Researcher: The target is an Asp23/Gls24 family envelope stress response protein from Actinomycetes: MAVEQTPDPLERATIALRDETETGWVEVSQSVMDRVRTLVTPASAVISFTADGRAERDARGSVVRVSGRILAPRLRDAVDTPDRAADSVDIEVDDDRCTAIRIALVCRYGLDLQAEGRAARTAAAAVVHELLGHDPDFDPERDIAIDVVDVVDGDPHTE
The starting minibinder is: SNYYQQLFVEYIFKEAKRLMKRGYKKYGGEEELKKRMKEQLEEIAEYLEKKGLPADESLIEKFLN

Structure prediction before any mutation:
């Protein structure tokens, strides 16, 4: 009868832990690259409007459109402060019109979160007005959703 | 146009840095985190260059520190 030697339990546990850690880093790396590829994918252009609610046209009579690649960074810049950071900015487009904007925030401890959300919505609405004008079917109070998804002790831009 | 392109590239790097700090923090200490972030920011810059979105080395240094 051959005596089978089982591997050292500590050695097996060490190998398993190292494999899990390496898999975790690969999964994070792939998730980050997937997000980058998604951001780089050409976004739909969004119709801009005049102040009186009509589609804006250039000198040649063509409808003016704004790229989501311009709108998203402007929204982030407008809502970010030292005490709050945009965790995500999502722009919904239907029939080349912006129909909704959802912004997730991370805020520092001790803030009035409802006031921070209102301030962020006001800042986002100003960007929408500047870049897209007045779409009569878009209401910033209804169609810009701000959600505080985390509250942190440290810097909300790094945590 | 170049201004907006640069804002977009910086937006991508900011988003990526946030995701990396949250994700890699779980699996290593500060030295390993910084190493992983540098490697991935370089990978992102190469990808963006192929997509016509130039990202220079100063941008990598900005988001690494």
């Amino acid at each position: 009868m051959a005596v089978e030697q089982t591997p050292d339990p500590l050695e097996r546990a060490t190998i398993a832990l190292r494999d899990e850690t390496e898999t975790g880093w690969v999964e994070v790396s792939q998730s980050v690259m997937d997000r980058v590829r998604t951001l780089v994918t050409p976004a739909s252009a969004v119709i801009s409007f005049t102040a009186d609610g009509r589609a804006e046209r250039d000198a040649r009579g063509s409808v003016v459109r704004v790229s989501g690649r311009i709108l998203a960074p402007r929204l982030r810049d407008a809502v970010d402060t030292p005490d709050r950071a945009a965790d995500s900015v999502d722009i919904e487009v239907d029939d080349d019109r912006c129909t909704a904007i959802r912004i997730a925030l991370v805020c520092r401890y001790g803030l009035d979160l409802q006031a921070e959300g209102r301030a962020a919505r006001t800042a986002a609405a100003a960007v929408v007005h500047e870049l897209l004008g007045h779409d009569p079917d878009f209401d910033p109070e209804r169609d810009i959703a701000i959600d505080v998804v985390d509250v942190v002790d440290g810097d909300p831009h790094t945590e | 146009s170049n201004y907006y392109q640069q804002l977009f590239v910086e937006y991508i790097f900011k988003e990526a840095k946030r995701l990396m700090k949250r994700g890699y923090k779980k699996y290593g200490g500060e030295e390993e985190l910084k190493k992983r972030m540098k490697e991935q920011l370089e990978e992102i810059a190469e990808y963006l260059e192929k997509k016509g979105l130039p990202a220079d080395e100063s941008l990598i240094e900005k988001f690494l520190n």
What is the site like?

Modeller: The binder's first helix lies along target Leu39, Pro73 and the basic Arg35, Arg69 and Arg76. Its second follows a largely hydrophobic target strip from Trp25 to Val40. All structures and outcomes here are computed predictions, not measurements.

Researcher: Does I12V/E32G weaken or strengthen association?

Modeller: Neither, as predicted, so the start remains the working design. Binder Val12, though smaller, still reaches target Val36 and Leu39. Gly32 gives up a seemingly dispensable contact with target Trp25.

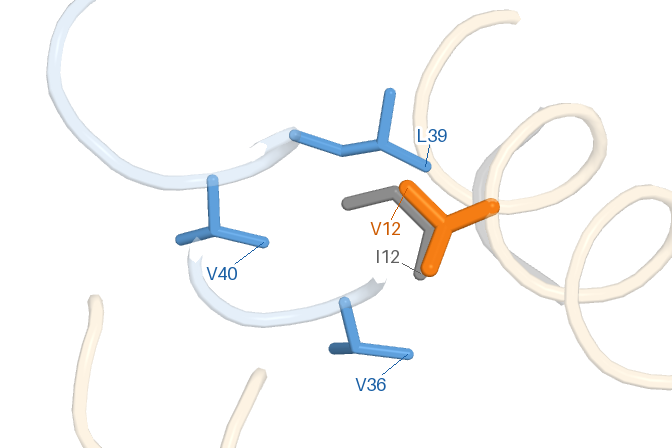
I12V beside target Val36, Leu39 and Val40, with the old side chain gray, the new orange and target residues blue. In every panel, a dashed line is a polar contact in that particular model; the text follows the consensus of the predictions, so the two can differ.

Researcher: How does E32K/K51V/D56K bind by comparison?

Modeller: About the same, as modelled. Binder Lys32 leaves target Trp25, Val51 preserves the contact with target Val40, and loop position 56 has no steady partner either way.

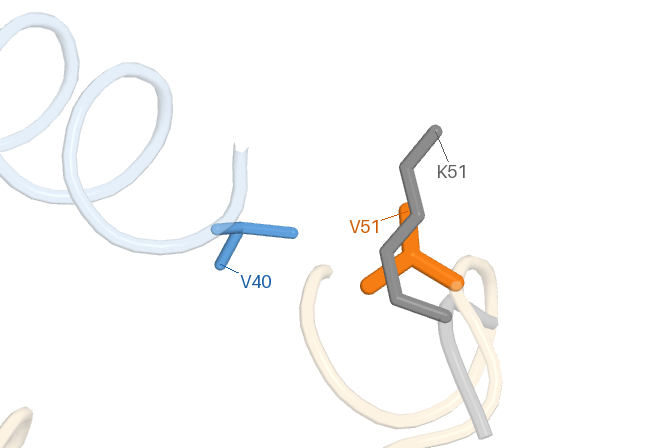
K51V beside target Val40.

Researcher: Would L7V/E32R/I44G make binding worse or better?

Modeller: Far worse, in a prediction that cannot place the binder reliably. Glycine removes the side chain covering target Val36 and may destabilize the second helix, though its effect is not isolated.

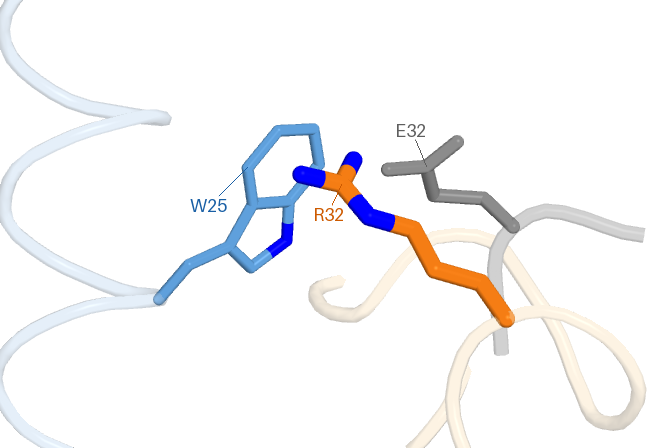
E32R near target Trp25, with the variant laid onto the earlier pose.

Researcher: Does F8D/E43Y gain or lose affinity?

Modeller: It loses predicted affinity. Binder Asp8 forms a salt bridge with target Arg69 but lacks the phenylalanine's contact with Pro73, while binder Tyr43 still meets target Met33. The charge pair may be poor compensation for the ring.

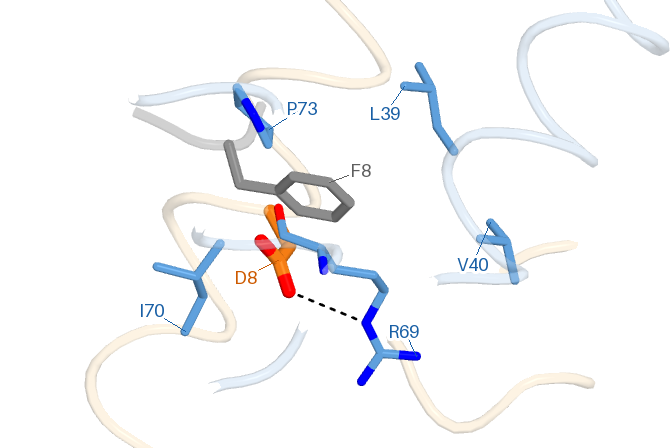
F8D among target Arg69, Ile70 and Pro73.

Researcher: Would E15D/Y27R strengthen the grip?

Modeller: No, predicted binding stays roughly level. The shorter binder Asp15 keeps the salt bridge to target Arg35 but loses Arg76 and Leu39. Binder Arg27 retains only target Thr21 from the tyrosine's broad patch. The contacts do not explain this tolerance.

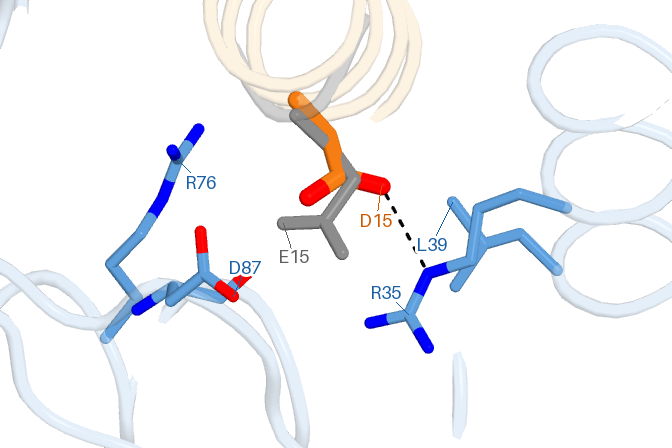
E15D among target Arg35, Leu39 and Arg76.

Researcher: Does I12M/L19Y/G28V bind less or more avidly?

Modeller: Far less avidly, by prediction. Binder Met12 and Tyr19 keep their target partners, and loop residue 28 goes from grazing target Trp25 to grazing Thr21. Those contacts explain little; valine might strain a turn suited to glycine.

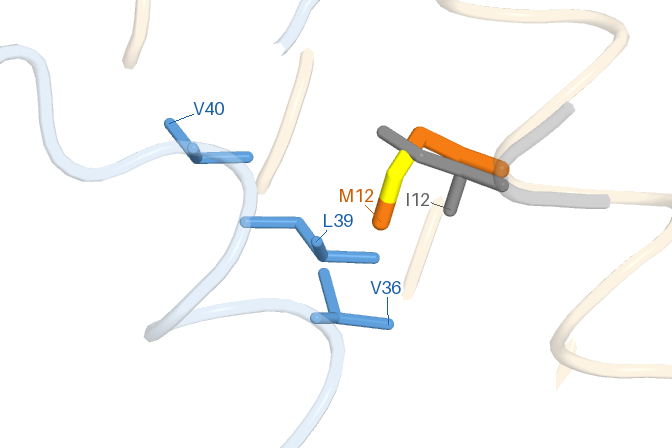
I12M beside target Val36, Leu39 and Val40.

Researcher: Does R22I/Y27D/Q40L weaken or strengthen association?

Modeller: It weakens the modelled association. Binder Ile22 cannot pair with target Asp87, and Asp27 abandons the patch around target Trp25. Binder Leu40 trades a hydrogen bond to target Ser29 for contact with Met33. Any of these losses could matter.

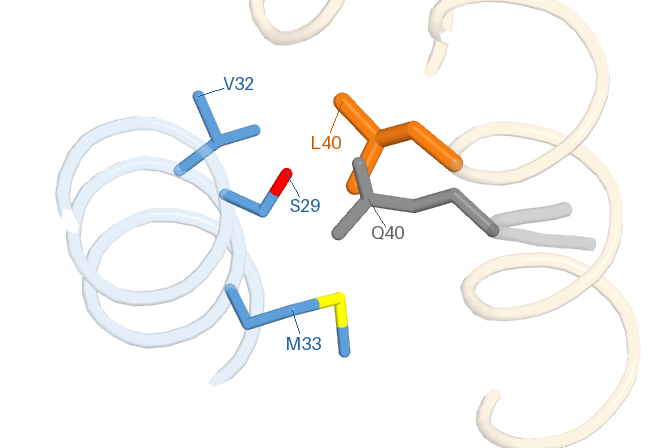
Q40L beside target Ser29, Val32 and Met33.

Researcher: How does F8S/Y11T/E15Y compare with the working design?

Modeller: It is predicted to bind far more weakly. Small, polar binder Ser8 and Thr11 vacate the surface around target Pro73. Binder Tyr15 rests against target Arg35, Leu39 and Ser88 without glutamate's salt bridges. Lost aromatic coverage probably contributes.

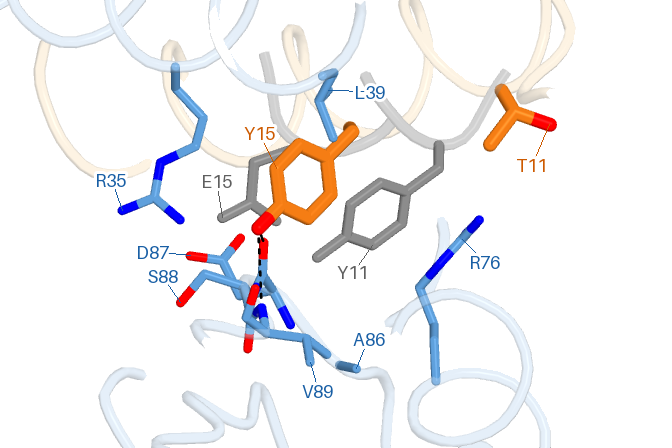
E15Y and Y11T among target Arg35, Leu39, Arg76 and Ser88.

Researcher: Would K14E/Q40D make binding worse or better?

Modeller: Better, as computed, and this variant becomes the working design. Binder Glu14 loses a salt bridge to target Asp80 but removes a positive charge beside target Arg76, plausibly easing repulsion. Binder Asp40 keeps the hydrogen bond to target Ser29, and binder Tyr11 gains one to target Val89's backbone. Neither edit can take sole credit.

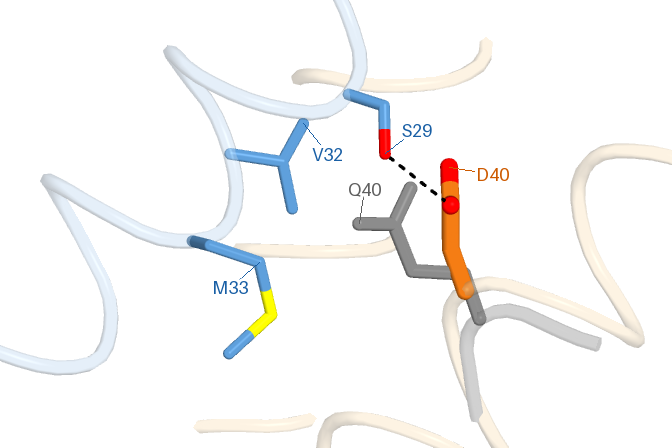
Q40D beside target Ser29, Val32 and Met33.

Researcher: Does E14R/E32Q gain or lose affinity?

Modeller: It is expected to lose affinity. Binder Arg14 restores the bridge to target Asp80, but also the like charge beside Arg76. Since binder Gln32 still touches target Trp25, repulsion is the likelier cause.

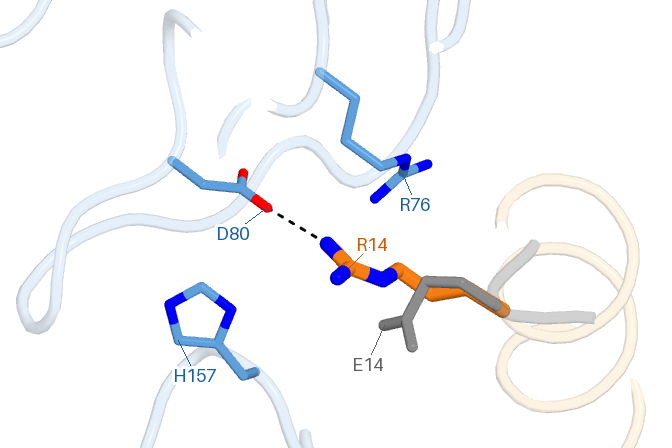
E14R among target Arg76, Asp80 and His157.

Researcher: Would Y24V/D40L/I44V strengthen the grip?

Modeller: No, the predicted grip weakens. Binder Val24 loses target Val28, and Val44 loses target Met33. Binder Leu40 reaches target Val32 and Met33 but cannot hydrogen-bond to Ser29. The smaller valines may cover this strip less well.

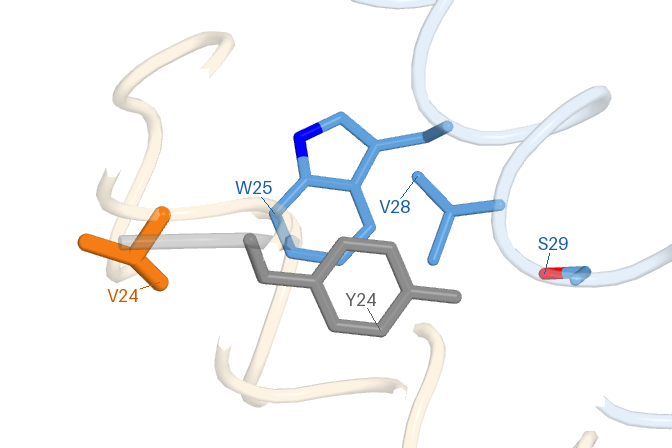
Y24V beside target Trp25, Val28 and Ser29.

Researcher: How does L7F/Y11L bind by comparison?

Modeller: Far more weakly, as modelled. Binder Tyr11 nestles among target Leu39, Ala72, Pro73 and Arg76 and hydrogen-bonds to Val89; leucine keeps none of this. Binder Phe7 finds no steady partner either. This suggests that the tyrosine is an anchor.

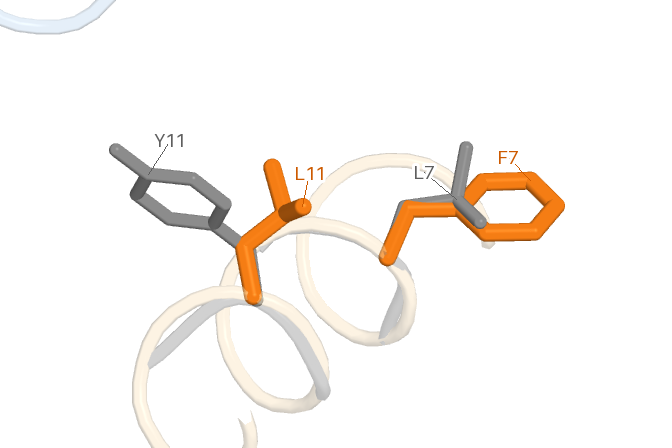
Y11L and L7F, with the old binder laid onto the new pose and no target residue close enough to draw.

Researcher: Would A16Y/M20V make binding worse or better?

Modeller: Far worse, by prediction. Binder Tyr16 presses against target Val32, which alanine only grazes, and Val20 adds target Trp25. Yet hydrogen bonds to the target backbone at Val89 and Pro156 disappear, so the added bulk may displace the helix.

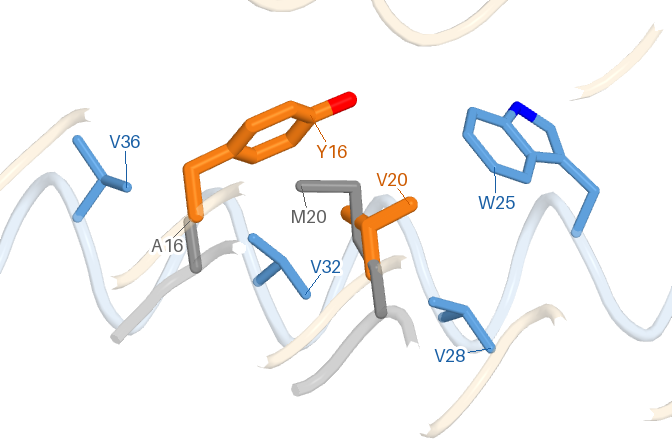
A16Y and M20V beside target Trp25, Val28, Val32 and Val36.

Researcher: Does Y4D/V9I/L33I gain or lose affinity?

Modeller: It gains predicted affinity, and all three edits join the working design. Binder Asp4 stays against target Ile70 and adds a salt bridge to Arg74. Binder Ile33 newly meets target Trp25, while position 9 remains without steady contact. Charge pairing and extra hydrophobic contact could both help.

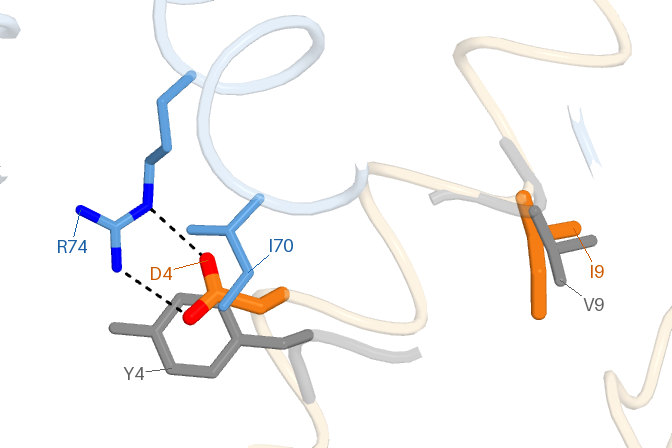
Y4D and V9I with target Ile70 and Arg74.

Researcher: Would R36Q/K51V strengthen the grip?

Modeller: No, computed binding stays about where it is. Binder Gln36 still meets target Trp25, and Val51 target Val40, so neither contact seems to need a positive charge.

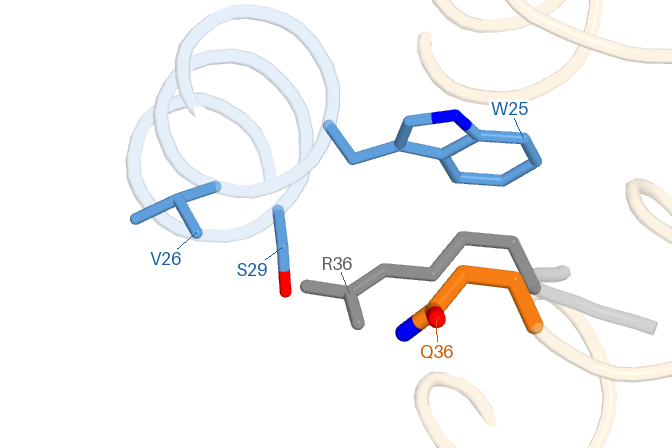
R36Q beside target Trp25, Val26 and Ser29.

Researcher: Does E10W/R18K bind less or more avidly?

Modeller: About equally, as predicted. Binder Trp10 finds no steady partner. Binder Lys18 replaces arginine's links to target Ala86 and Asp87 with a hydrogen bond to Asp87's backbone, apparently an adequate substitute.

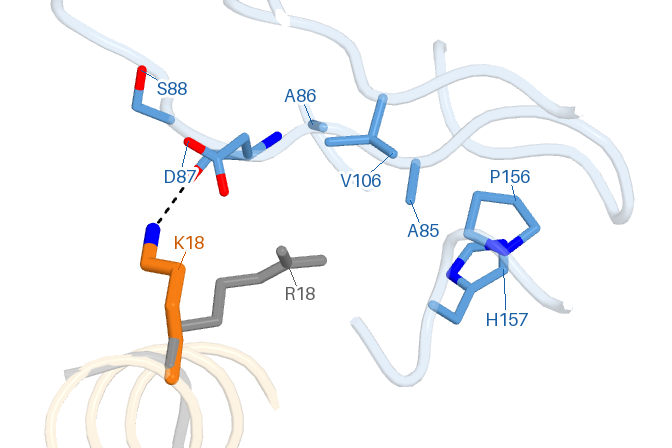
R18K near target Ala86, Asp87 and Pro156.

Researcher: Does Y11W/Y24F weaken or strengthen association?

Modeller: It greatly weakens the predicted association. Binder Trp11 keeps the tyrosine's partners and adds target Leu39, while Phe24 loses target Ser29. Such modest changes do not explain the drop, though ring size or the missing hydroxyls may matter.

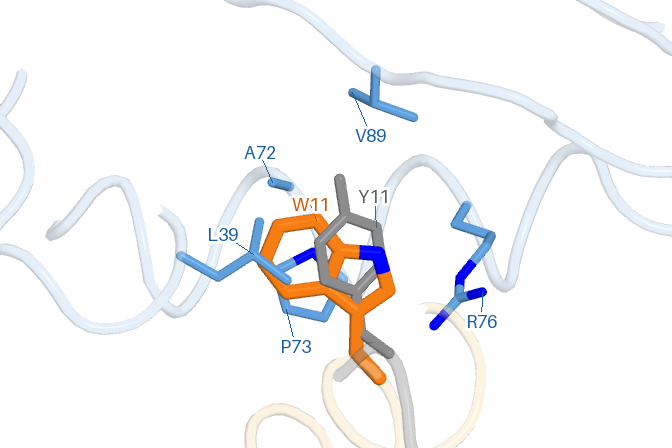
Y11W among target Leu39, Ala72, Pro73 and Arg76.

Researcher: How does A16Y/G23I compare with the working design?

Modeller: It binds more weakly in the prediction. Binder Tyr16 spreads over target Val32, Met33 and Val36, and Ile23 over target Trp25 and Val28, but binder Glu15 loses its bridge to target Arg35. Again, extra bulk may disturb neighboring contacts.

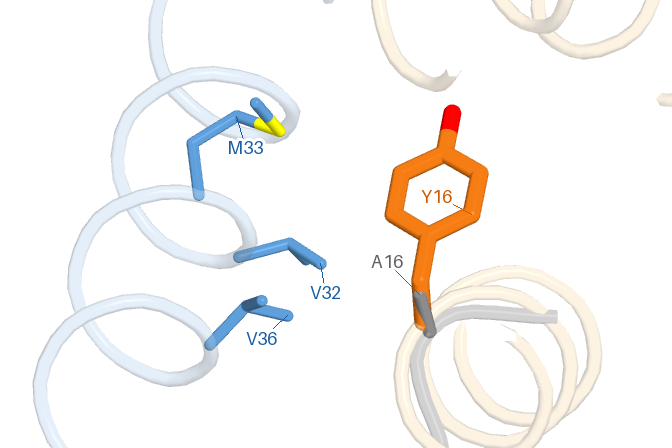
A16Y beside target Val32, Met33 and Val36.

Researcher: Would L19I/R36Q make binding worse or better?

Modeller: Better, as modelled, and both edits are kept. Binder Ile19 holds target Arg35 and adds Val32, while binder Gln36 stays on target Trp25. R36Q also appears in a neutral variant, which hints that isoleucine's branching helps, without isolating it.

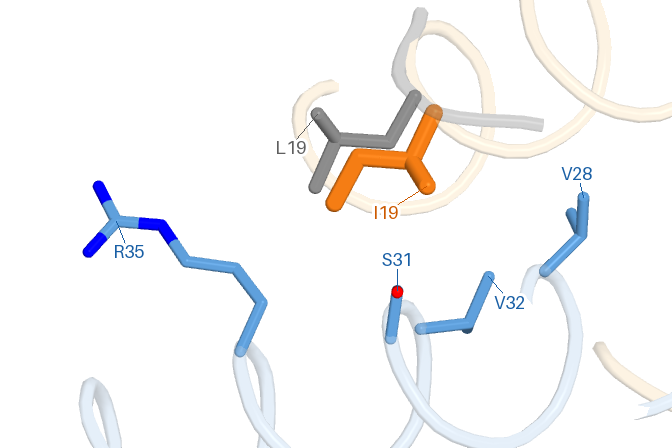
L19I among target Val28, Ser31, Val32 and Arg35.

Researcher: Which design is best overall?

Modeller: The one carrying Y4D/V9I/K14E/L19I/L33I/R36Q/Q40D, predicted to bind far better than the start, with a confidently modelled interface: SNYDQQLFIEYIFEEAKRIMKRGYKKYGGEEEIKKQMKEDLEEIAEYLEKKGLPADESLIEKFLN

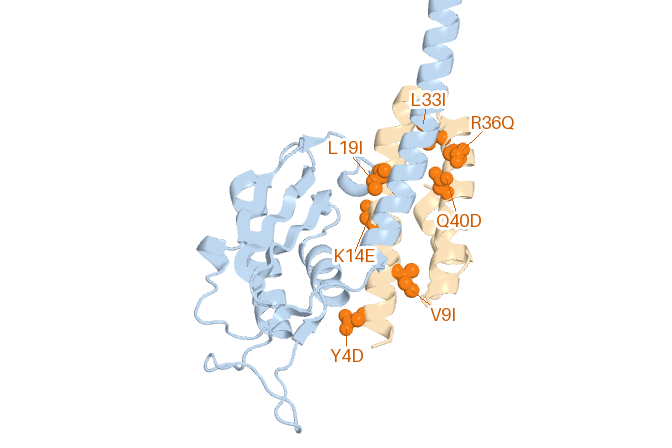
The final complex, with the target pale blue, the binder pale orange and side chains that differ from the start as orange spheres.

Researcher: What does this target want from a binder?

Modeller: Since edits come in groups, these preferences are inferences. The predictions favor binder Phe8 and Tyr11 around target Pro73, and Tyr24 against target Trp25 and Val28. They also favor hydrophobic side chains along target Val32 to Val40, supplied by binder Ile12, Ile19, Ile44 and Tyr47. Acids at binder positions 4, 14 and 15 suit target Arg74, Arg76 and Arg35, while basic residues at 18 and 22 suit target Asp87. Binder positions 32 and 51 tolerate change.

On the binder, the predictions argue against positive charge at 14, bulk at 16, leucine at 40, a smaller side chain at 44, and replacing Tyr11, even with another aromatic.